Designing a helical minibinder against a YecA family protein

A phenylalanine on one helix of the target, a YecA family protein from Gammaproteobacteria, offered an aromatic surface in a site otherwise rich in acidic side chains. The starting design, a minibinder of 92 residues, lay against this site mainly through its first and fifth helices.

Target sequence: MSNKISRFDLYANIGLAQGALTSPSALQGWLTGYVCSGARLSKKQWLEASAEYLGLPETWNDKSKLPVLGFYQDELRNIEGEDMDYQLLLPSDESDFTVRMQAFAEWAKGFLDGFGASGRIDESDLTEDVMEVLKHYDAFSYGIEDDDLDEDSERLFTELVEHARVTAMFMFYHFNQQQEPKLH

Starting binder sequence: SRLREIVKDMLFSFIRSVLKQFNEDFPEDVAGMSLEEIIDFLLENVKDDEDAVREIVEYLERYKETGDYAFLWRVLAAFLKYIIKVRRRESE

Here is the predicted structure of the unmutated complex.
Amino acid sequence: MSNKISRFDLYANIGLAQGALTSPSALQGWLTGYVCSGARLSKKQWLEASAEYLGLPETWNDKSKLPVLGFYQDELRNIEGEDMDYQLLLPSDESDFTVRMQAFAEWAKGFLDGFGASGRIDESDLTEDVMEVLKHYDAFSYGIEDDDLDEDSERLFTELVEHARVTAMFMFYHFNQQQEPKLH
Amino acid sequence: SRLREIVKDMLFSFIRSVLKQFNEDFPEDVAGMSLEEIIDFLLENVKDDEDAVREIVEYLERYKETGDYAFLWRVLAAFLKYIIKVRRRESE
Repeated sequence: MSNKISRFDLYANIGLAQGALTSPSALQGWLTGYVCSGARLSKKQWLEASAEYLGLPETWNDKSKLPVLGFYQDELRNIEGEDMDYQLLLPSDESDFTVRMQAFAEWAKGFLDGFGASGRIDESDLTEDVMEVLKHYDAFSYGIEDDDLDEDSERLFTELVEHARVTAMFMFYHFNQQQEPKLH
Repeated sequence: SRLREIVKDMLFSFIRSVLKQFNEDFPEDVAGMSLEEIIDFLLENVKDDEDAVREIVEYLERYKETGDYAFLWRVLAAFLKYIIKVRRRESE
């Protein structure tokens, strides 16, 4: 049996130790939405924004700063890379289904909060496809209620997570094209 | 379920929109393209990249075996990966 702590549990413990009111899934969603808008944060800005979003009563303590800075660097590297390595940060498949569903909803709400927080996007920048993604995430953020939760619920959840993952990478590409040299 | 049908419609609508955005030759009057037509179009657009073709075909086989739409989302992710790779080469 593996004794290795998951990435979700690592960051959940870091946040919990300093009084976090929400999960690393929400934090990842927030960061993803923020960088998808084309915005970036300095180290100081990220430490402040992440502590604020998690609802910490104080700033990050010294021992938490390095892993929290690493979180930013890792997430940005994963979503901007050619290998499509971005994965939603969710509790493990061994966790209760309701817990995993809640974390997914928290990711979606985080995305919407972060995407809006950058201040870079006005309504003239929103194409029909972008608006459709945001509407889907809004629905996810309220929680996925299926009156007939059954043996297909795990498959439906997997489909929704992949939906969110692929459309988040699309959102990143769509709004970060200015960071790629363009053909003249 | 009804929710599953809605998710399927979102997937196909989004795939069509992505294809239109990244390929000027995409026919505008085929907004109702079948899954087979969409897949043929994707494979034609990446046929010069053996790794992209292999990855898309692998996920399509998993979809055919399971009926799990997550694999169709992964097909789209493989296509986006190819598009980003091509765009970065053109901008060197």

Every structure and every effect on binding described here came from computation rather than experiment. Each step made one or more substitutions in the best binder so far, called the reference, and was compared with it.

The first step changed aspartate 68 to histidine, and the predicted effect on binding was favorable. In this binder loop, the aspartate had rested against the target's Arg155 while holding a negative charge near its Glu159. Histidine kept the Arg155 contact, reached target Thr158 and hydrogen-bonded to Glu159, and the backbone of binder Gly67 gained a hydrogen bond to Arg155. Relief of charge repulsion probably helped. His68 entered the reference.

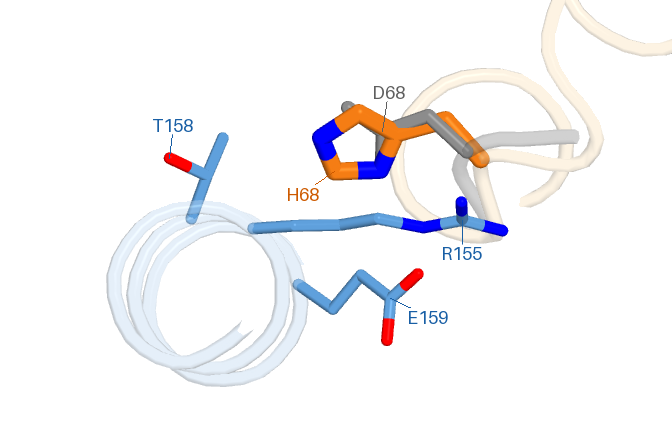
Aspartate 68 to histidine beside target Arg155, Thr158 and Glu159, with the old side chain gray, the new one orange and target residues blue. Each close-up shows one of several predicted models, with close polar atoms joined by dashes; some don't hold up in repeat predictions, and the text doesn't count them.

The next step combined valine 7 to glutamine, threonine 66 to aspartate and tryptophan 73 to tyrosine. Due to these substitutions, the modelled interaction was severely undermined. Val7 had lain against target Leu160, Thr66 had grazed Arg155, and Trp73 had covered the target helix at Glu162, His163, Val166 and Thr167. The variant could not be placed reliably, so there were no new contacts to show which change was responsible. It was discarded.

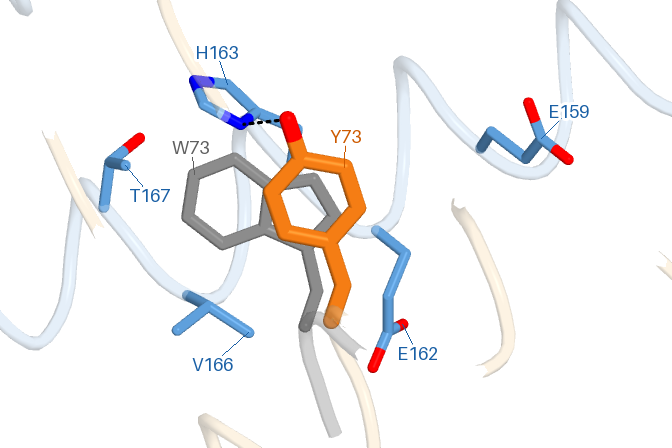
Tryptophan 73 to tyrosine, with target Glu159, Glu162, His163, Val166 and Thr167.

Arginine 74 to tyrosine, together with lysine 85 to arginine, made the binder far inferior to the reference in predicted binding. On the fifth helix, Arg74 had formed a salt bridge with target Glu162; tyrosine still touched the glutamate but had no charge to pair with it. Position 85 made no lasting contact in either form. The hydrogen bond from binder Gly67 also disappeared, and no single cause could be isolated.

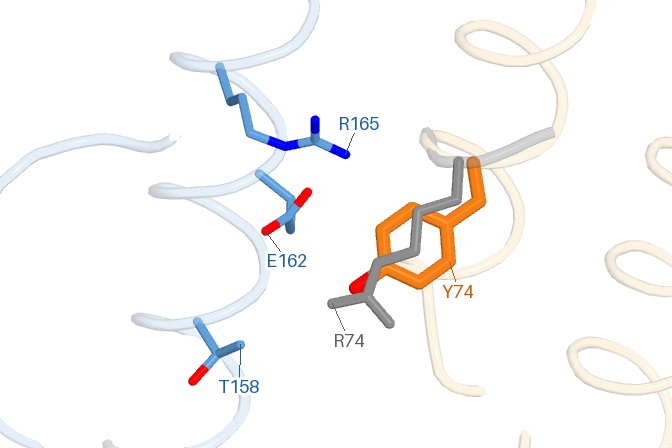
Arginine 74 to tyrosine, with target Thr158, Glu162 and Arg165.

The computed outcome of valine 18 to leucine with tryptophan 73 to tyrosine was a gain in binding. Tyr73 stayed against target Glu162, His163 and Val166, gave up Thr167, and added a hydrogen bond to His163, a natural partner for a hydroxyl group. On the first helix, Leu18 only brushed target Phe170, where valine had sat more closely. The new bond was a plausible source of the gain, although neither substitution was tested alone. Both were kept, and their success suggested that tyrosine alone had not caused the failure of the second step.

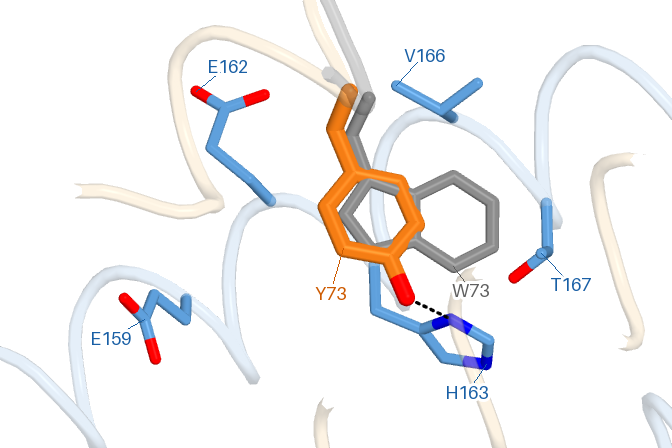
Tryptophan 73 to tyrosine among target Glu159, Glu162, His163, Val166 and Thr167.

For the variant with phenylalanine 14 to tyrosine, glutamine 21 to tryptophan and phenylalanine 22 to glutamine, predicted affinity declined sharply. Tyr14 retained the contacts with target Val166, Thr167 and Phe170 and hydrogen-bonded to the Val166 backbone. Trp21 settled on target Phe170, Tyr173 and His174, which glutamine had only skimmed, while position 22 stayed out of contact. Binder Tyr73 lost its hold on Val166, but the contacts did not explain so large a decline.

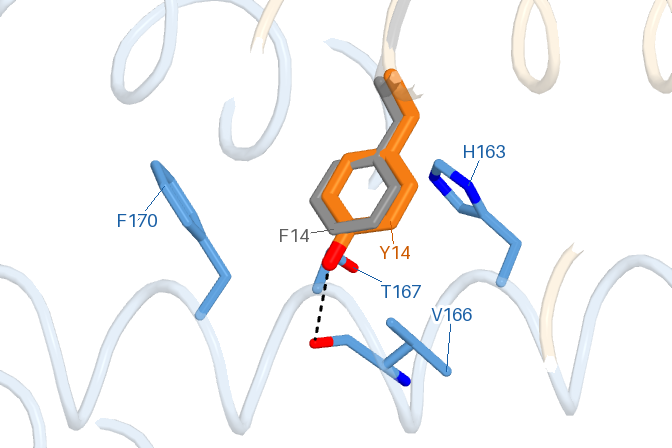
Phenylalanine 14 to tyrosine, with target His163, Val166, Thr167 and Phe170.

Arginine 2 to serine had no appreciable effect on predicted binding. The arginine, at the start of the first helix, had scarcely reached target Asp148, and serine made no stable contact. There was apparently little to lose, and the reference stood.

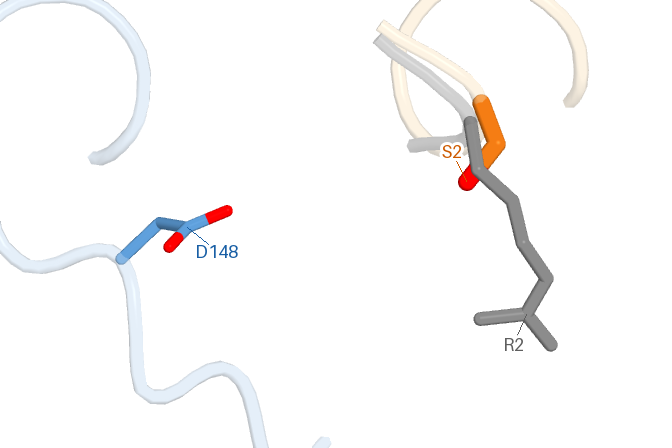
Arginine 2 to serine near target Asp148.

With arginine 2 to asparagine, the modelled interaction was likewise undisturbed. Asparagine also failed to engage target Asp148, supporting the view that this glancing contact contributed little. Arg2 remained.

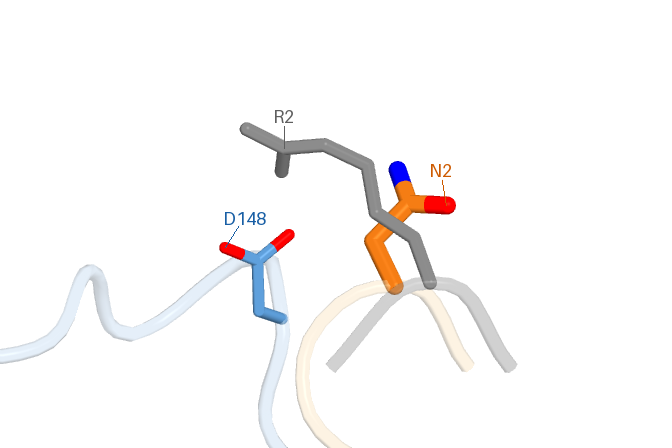
Arginine 2 to asparagine near target Asp148.

Serine 1 to asparagine left the binder on par with the reference in predicted binding. Serine had lacked a regular partner, whereas asparagine hydrogen-bonded to Asp150 in a target loop. A bond at a chain end may barely repay the cost of displacing water and restricting motion. The substitution was not kept.

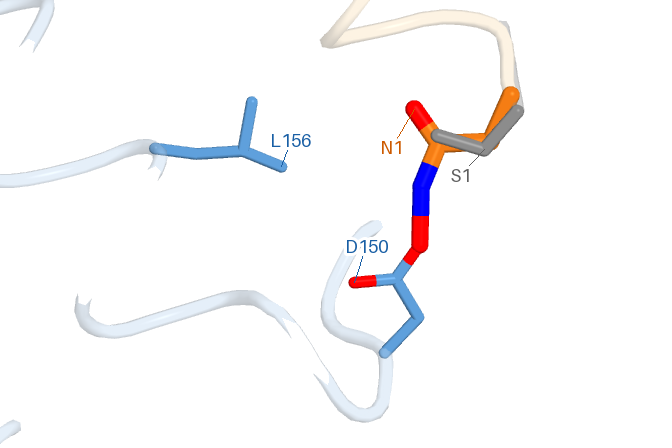
Serine 1 to asparagine, with target Asp150 and Leu156.

The expected outcome of isoleucine 84 to tyrosine was a loss of binding. Late in the fifth helix, the larger side chain kept the contact with target Tyr173 and extended to Gln177. Elsewhere, binder Phe14 traded target Val166 for Val133, and binder Met10 and Leu80 lost target His163 and Met169, respectively. Accommodating the ring may have disturbed the seating of both helices.

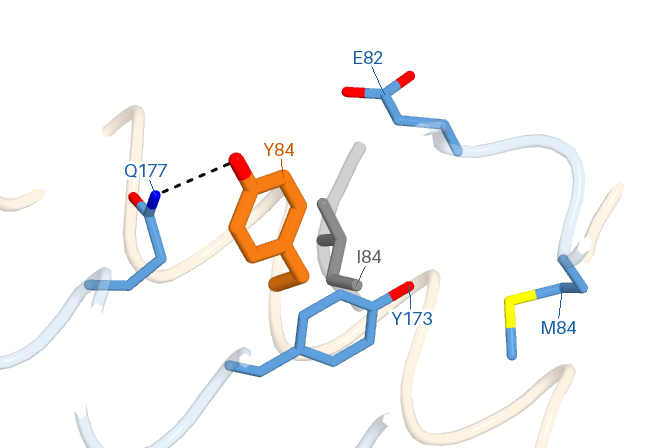
Isoleucine 84 to tyrosine, with target Glu82, Met84, Tyr173 and Gln177.

For the histidine 68 to tryptophan variant, computed affinity fell steeply. In the current reference, the histidine simply leaned on target Arg155. With tryptophan, no dependable arrangement of the complex emerged. The double ring may have been too bulky for this loop, though there were no contacts to confirm that.

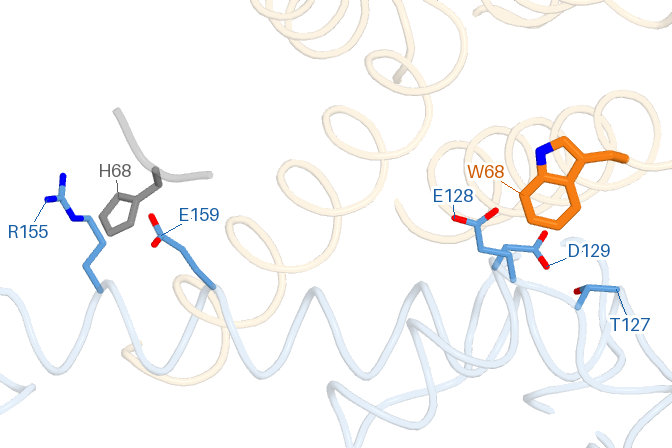
Histidine 68 to tryptophan, overlaid on the earlier design's pose, with target Thr127, Glu128, Asp129, Arg155 and Glu159.

Serine 17 to isoleucine was predicted to be favorable. Serine had touched only target Asp129, while isoleucine also reached Phe170, plausibly extending the first helix's nonpolar cover over that ring. Binder Lys20 gained a salt bridge to target Asp129, and binder Ser13 and Val7 met target Glu132 and Leu156, respectively. Binder Arg74 lost its salt bridge to Glu162, so that pairing was apparently dispensable here. Ile17 joined the reference.

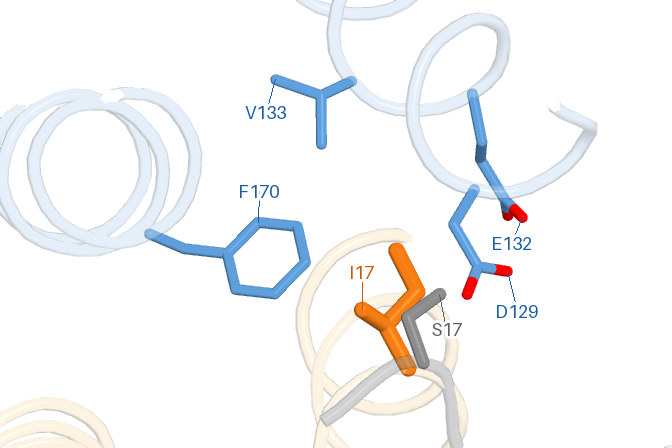
Serine 17 to isoleucine, with target Asp129, Glu132, Val133 and Phe170.

Due to leucine 76 to isoleucine, the modelled interaction was weakened. Both isomers made only marginal contact with target Val166, so the local contacts did not explain the result. Farther away, binder Gln21 exchanged a hydrogen bond to target Gln178 for contact with Phe170. Isoleucine branches close to the backbone and may have fitted this part of the fifth helix less well.

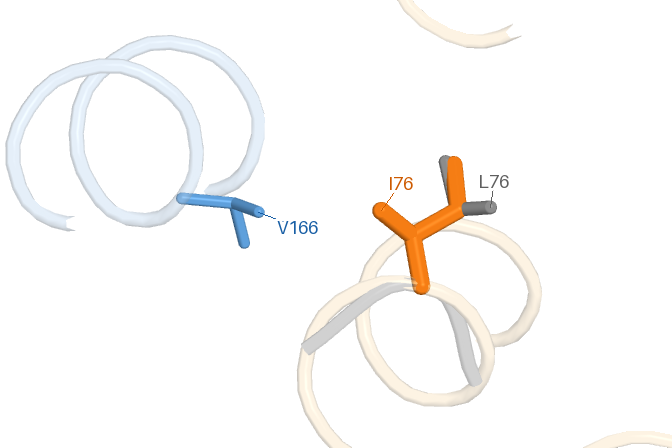
Leucine 76 to isoleucine near target Val166.

In predicted binding, lysine 20 to arginine put the binder level with the reference. Arginine preserved the salt bridge to target Asp129, though it no longer nestled against that residue. Either positive side chain seemed adequate, and Lys20 stayed.

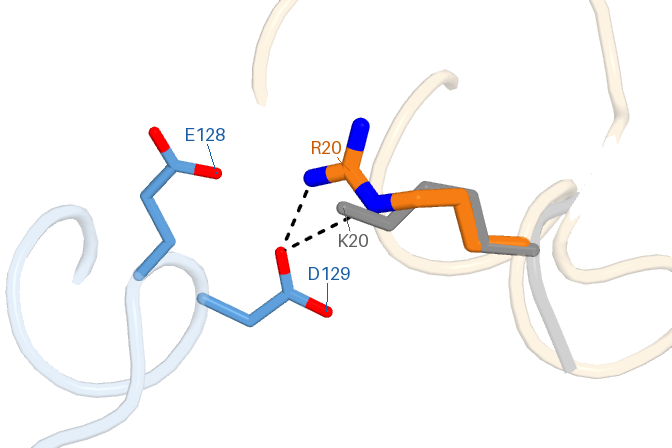
Lysine 20 to arginine, with target Glu128 and Asp129.

The following step joined isoleucine 17 to lysine, histidine 68 to aspartate and leucine 80 to methionine, and the computed outcome was a loss of binding. Lys17 formed a salt bridge with target Glu132 but left Phe170. Asp68 again placed negative charge beside target Glu159. Met80 kept leucine's contacts with target Met169 and Phe170 and added Met84. Giving up two earlier gains probably accounted for the loss, leaving the effect of methionine unknown.

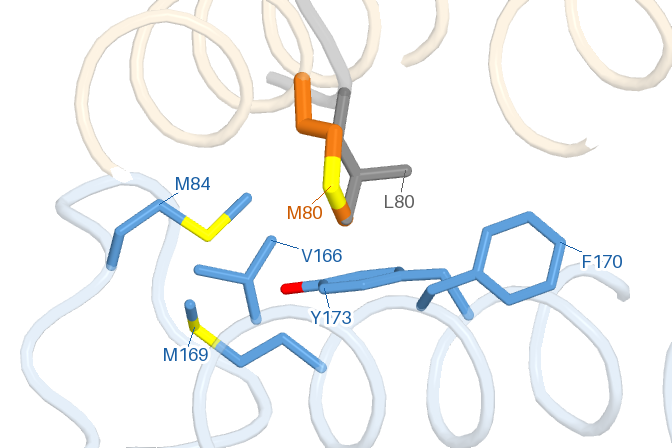
Leucine 80 to methionine, with target Met84, Val166, Met169, Phe170 and Tyr173.

For the serine 13 to leucine variant, predicted affinity declined. Serine had hydrogen-bonded to target Glu132. Leucine spread across target Asp129, Glu132 and His136 without that bond, and the neighboring binder Phe14 lost contact with target Thr167 and Phe170. A bulky nonpolar group seemed ill suited to this polar patch.

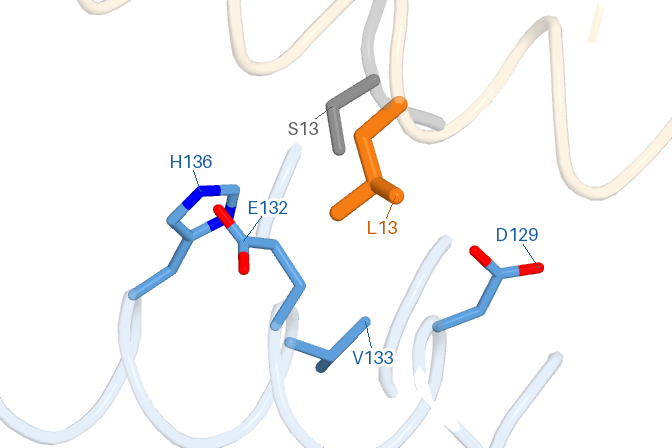
Serine 13 to leucine, with target Asp129, Glu132, Val133 and His136.

Phenylalanine 14 to threonine, threonine 66 to asparagine and alanine 77 to leucine were together predicted to be strongly unfavorable. Thr14 hydrogen-bonded to target His163 but did not replace the ring's contacts with Val166, Thr167 and Phe170. Asn66 lost the faint touch on target Arg155, and Leu77 lost alanine's contact with Val166. The whole binder shifted, breaking the backbone hydrogen bond from its Tyr69 to target Glu159. Removing bulk at 14, adding it at 77, or both could have unseated it.

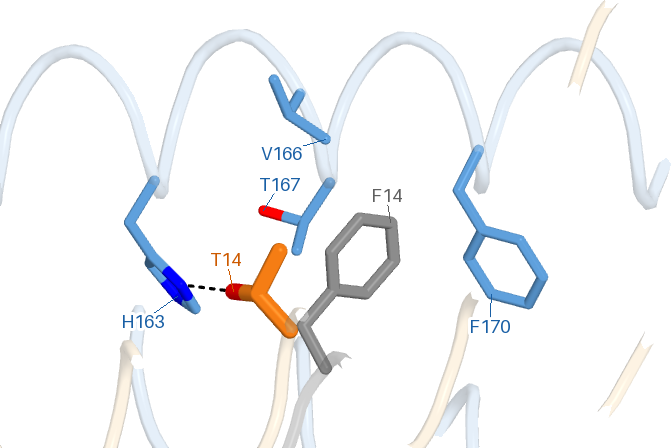
Phenylalanine 14 to threonine, with target His163, Val166, Thr167 and Phe170.

Due to arginine 2 to methionine and phenylalanine 14 to tyrosine, the modelled interaction was greatly undermined. Met2 lost the salt bridge that arginine by now made with target Asp148. Tyr14 kept target Thr167 but let go of Val166 and Phe170. Since earlier substitutions at position 2 had been neutral, and every variant lacking Phe14 had fared badly, tyrosine was the likelier cause, perhaps because its hydroxyl fitted poorly in a largely nonpolar patch.

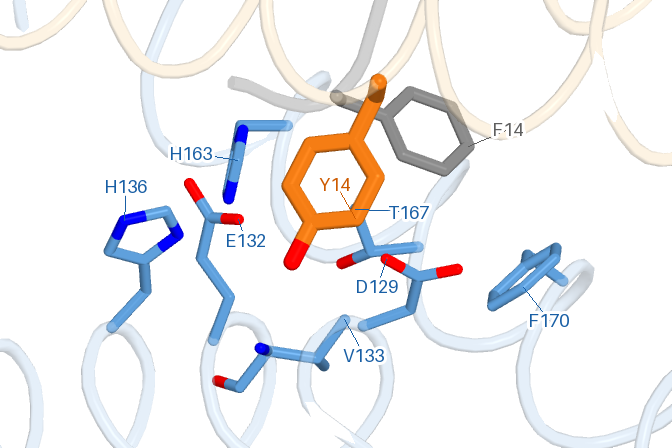
Phenylalanine 14 to tyrosine, with target Asp129, Glu132, Val133, His136, His163, Thr167 and Phe170.

Glutamate 5 to aspartate, tyrosine 69 to phenylalanine and leucine 72 to valine made the binder superior to the reference in predicted binding. Positions 5 and 72 had no persistent target contact before or after. Phe69, like tyrosine, lay against target Glu159 and bonded to it through the backbone, which required no hydroxyl. Binder Gly67 regained its bond to target Arg155 and binder Gln21 met Phe170, while binder Arg4 and Val7 lost some contacts. These shifts did not clearly explain the gain or single out a substitution, and all three were kept.

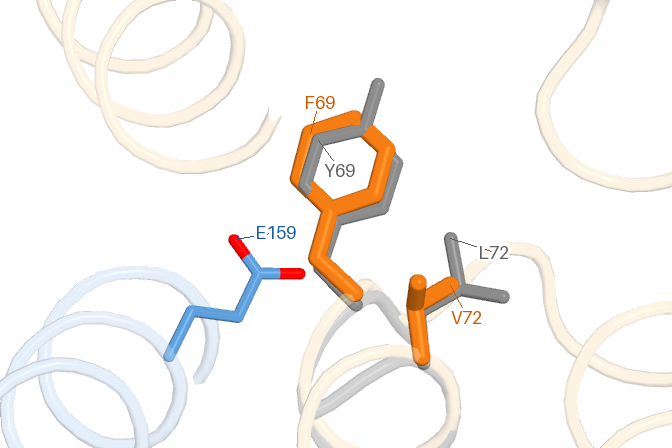
Tyrosine 69 to phenylalanine and leucine 72 to valine, with target Glu159.

This was the best design overall, with far better predicted binding than the start. It carried Asp5, Ile17, Leu18, His68, Phe69, Val72 and Tyr73.

Final binder sequence: SRLRDIVKDMLFSFIRILLKQFNEDFPEDVAGMSLEEIIDFLLENVKDDEDAVREIVEYLERYKETGHFAFVYRVLAAFLKYIIKVRRRESE

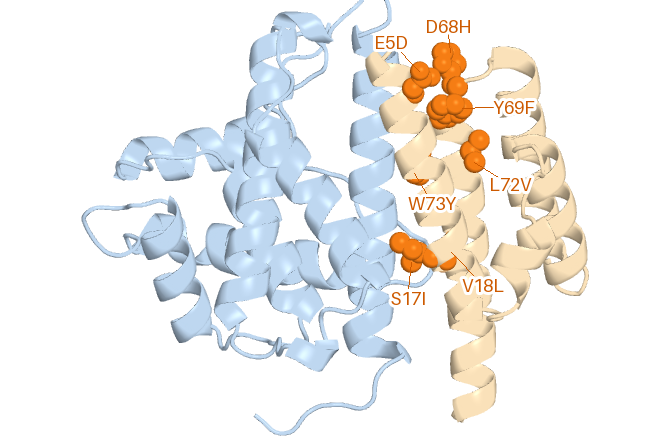
The final complex, with the target pale blue, the binder pale orange and the side chains that differ from the start as orange spheres.

Taken together, the predictions favored a closely fitted nonpolar center over target Val166, Met169, Phe170 and Tyr173. The binder supplied it with phenylalanine at 14, isoleucine at 17, a small alanine at 77 and aliphatic side chains at 80 and 84. Beside these, tyrosine at 73 combined aromatic contact with a hydrogen bond to target His163.

Around that center, the predictions favored polar partners for an acidic rim: a small hydrogen-bonding residue at binder position 13 for target Glu132, lysine or arginine at 20 for Asp129, and histidine at 68 near Arg155 and Glu159. They disfavored aspartate or tryptophan at 68, leucine at 13, isoleucine at 76 and tyrosine at 84, as well as every combination that replaced Phe14. Added bulk or extra contacts were not enough in themselves, especially when they loosened the fit at the center.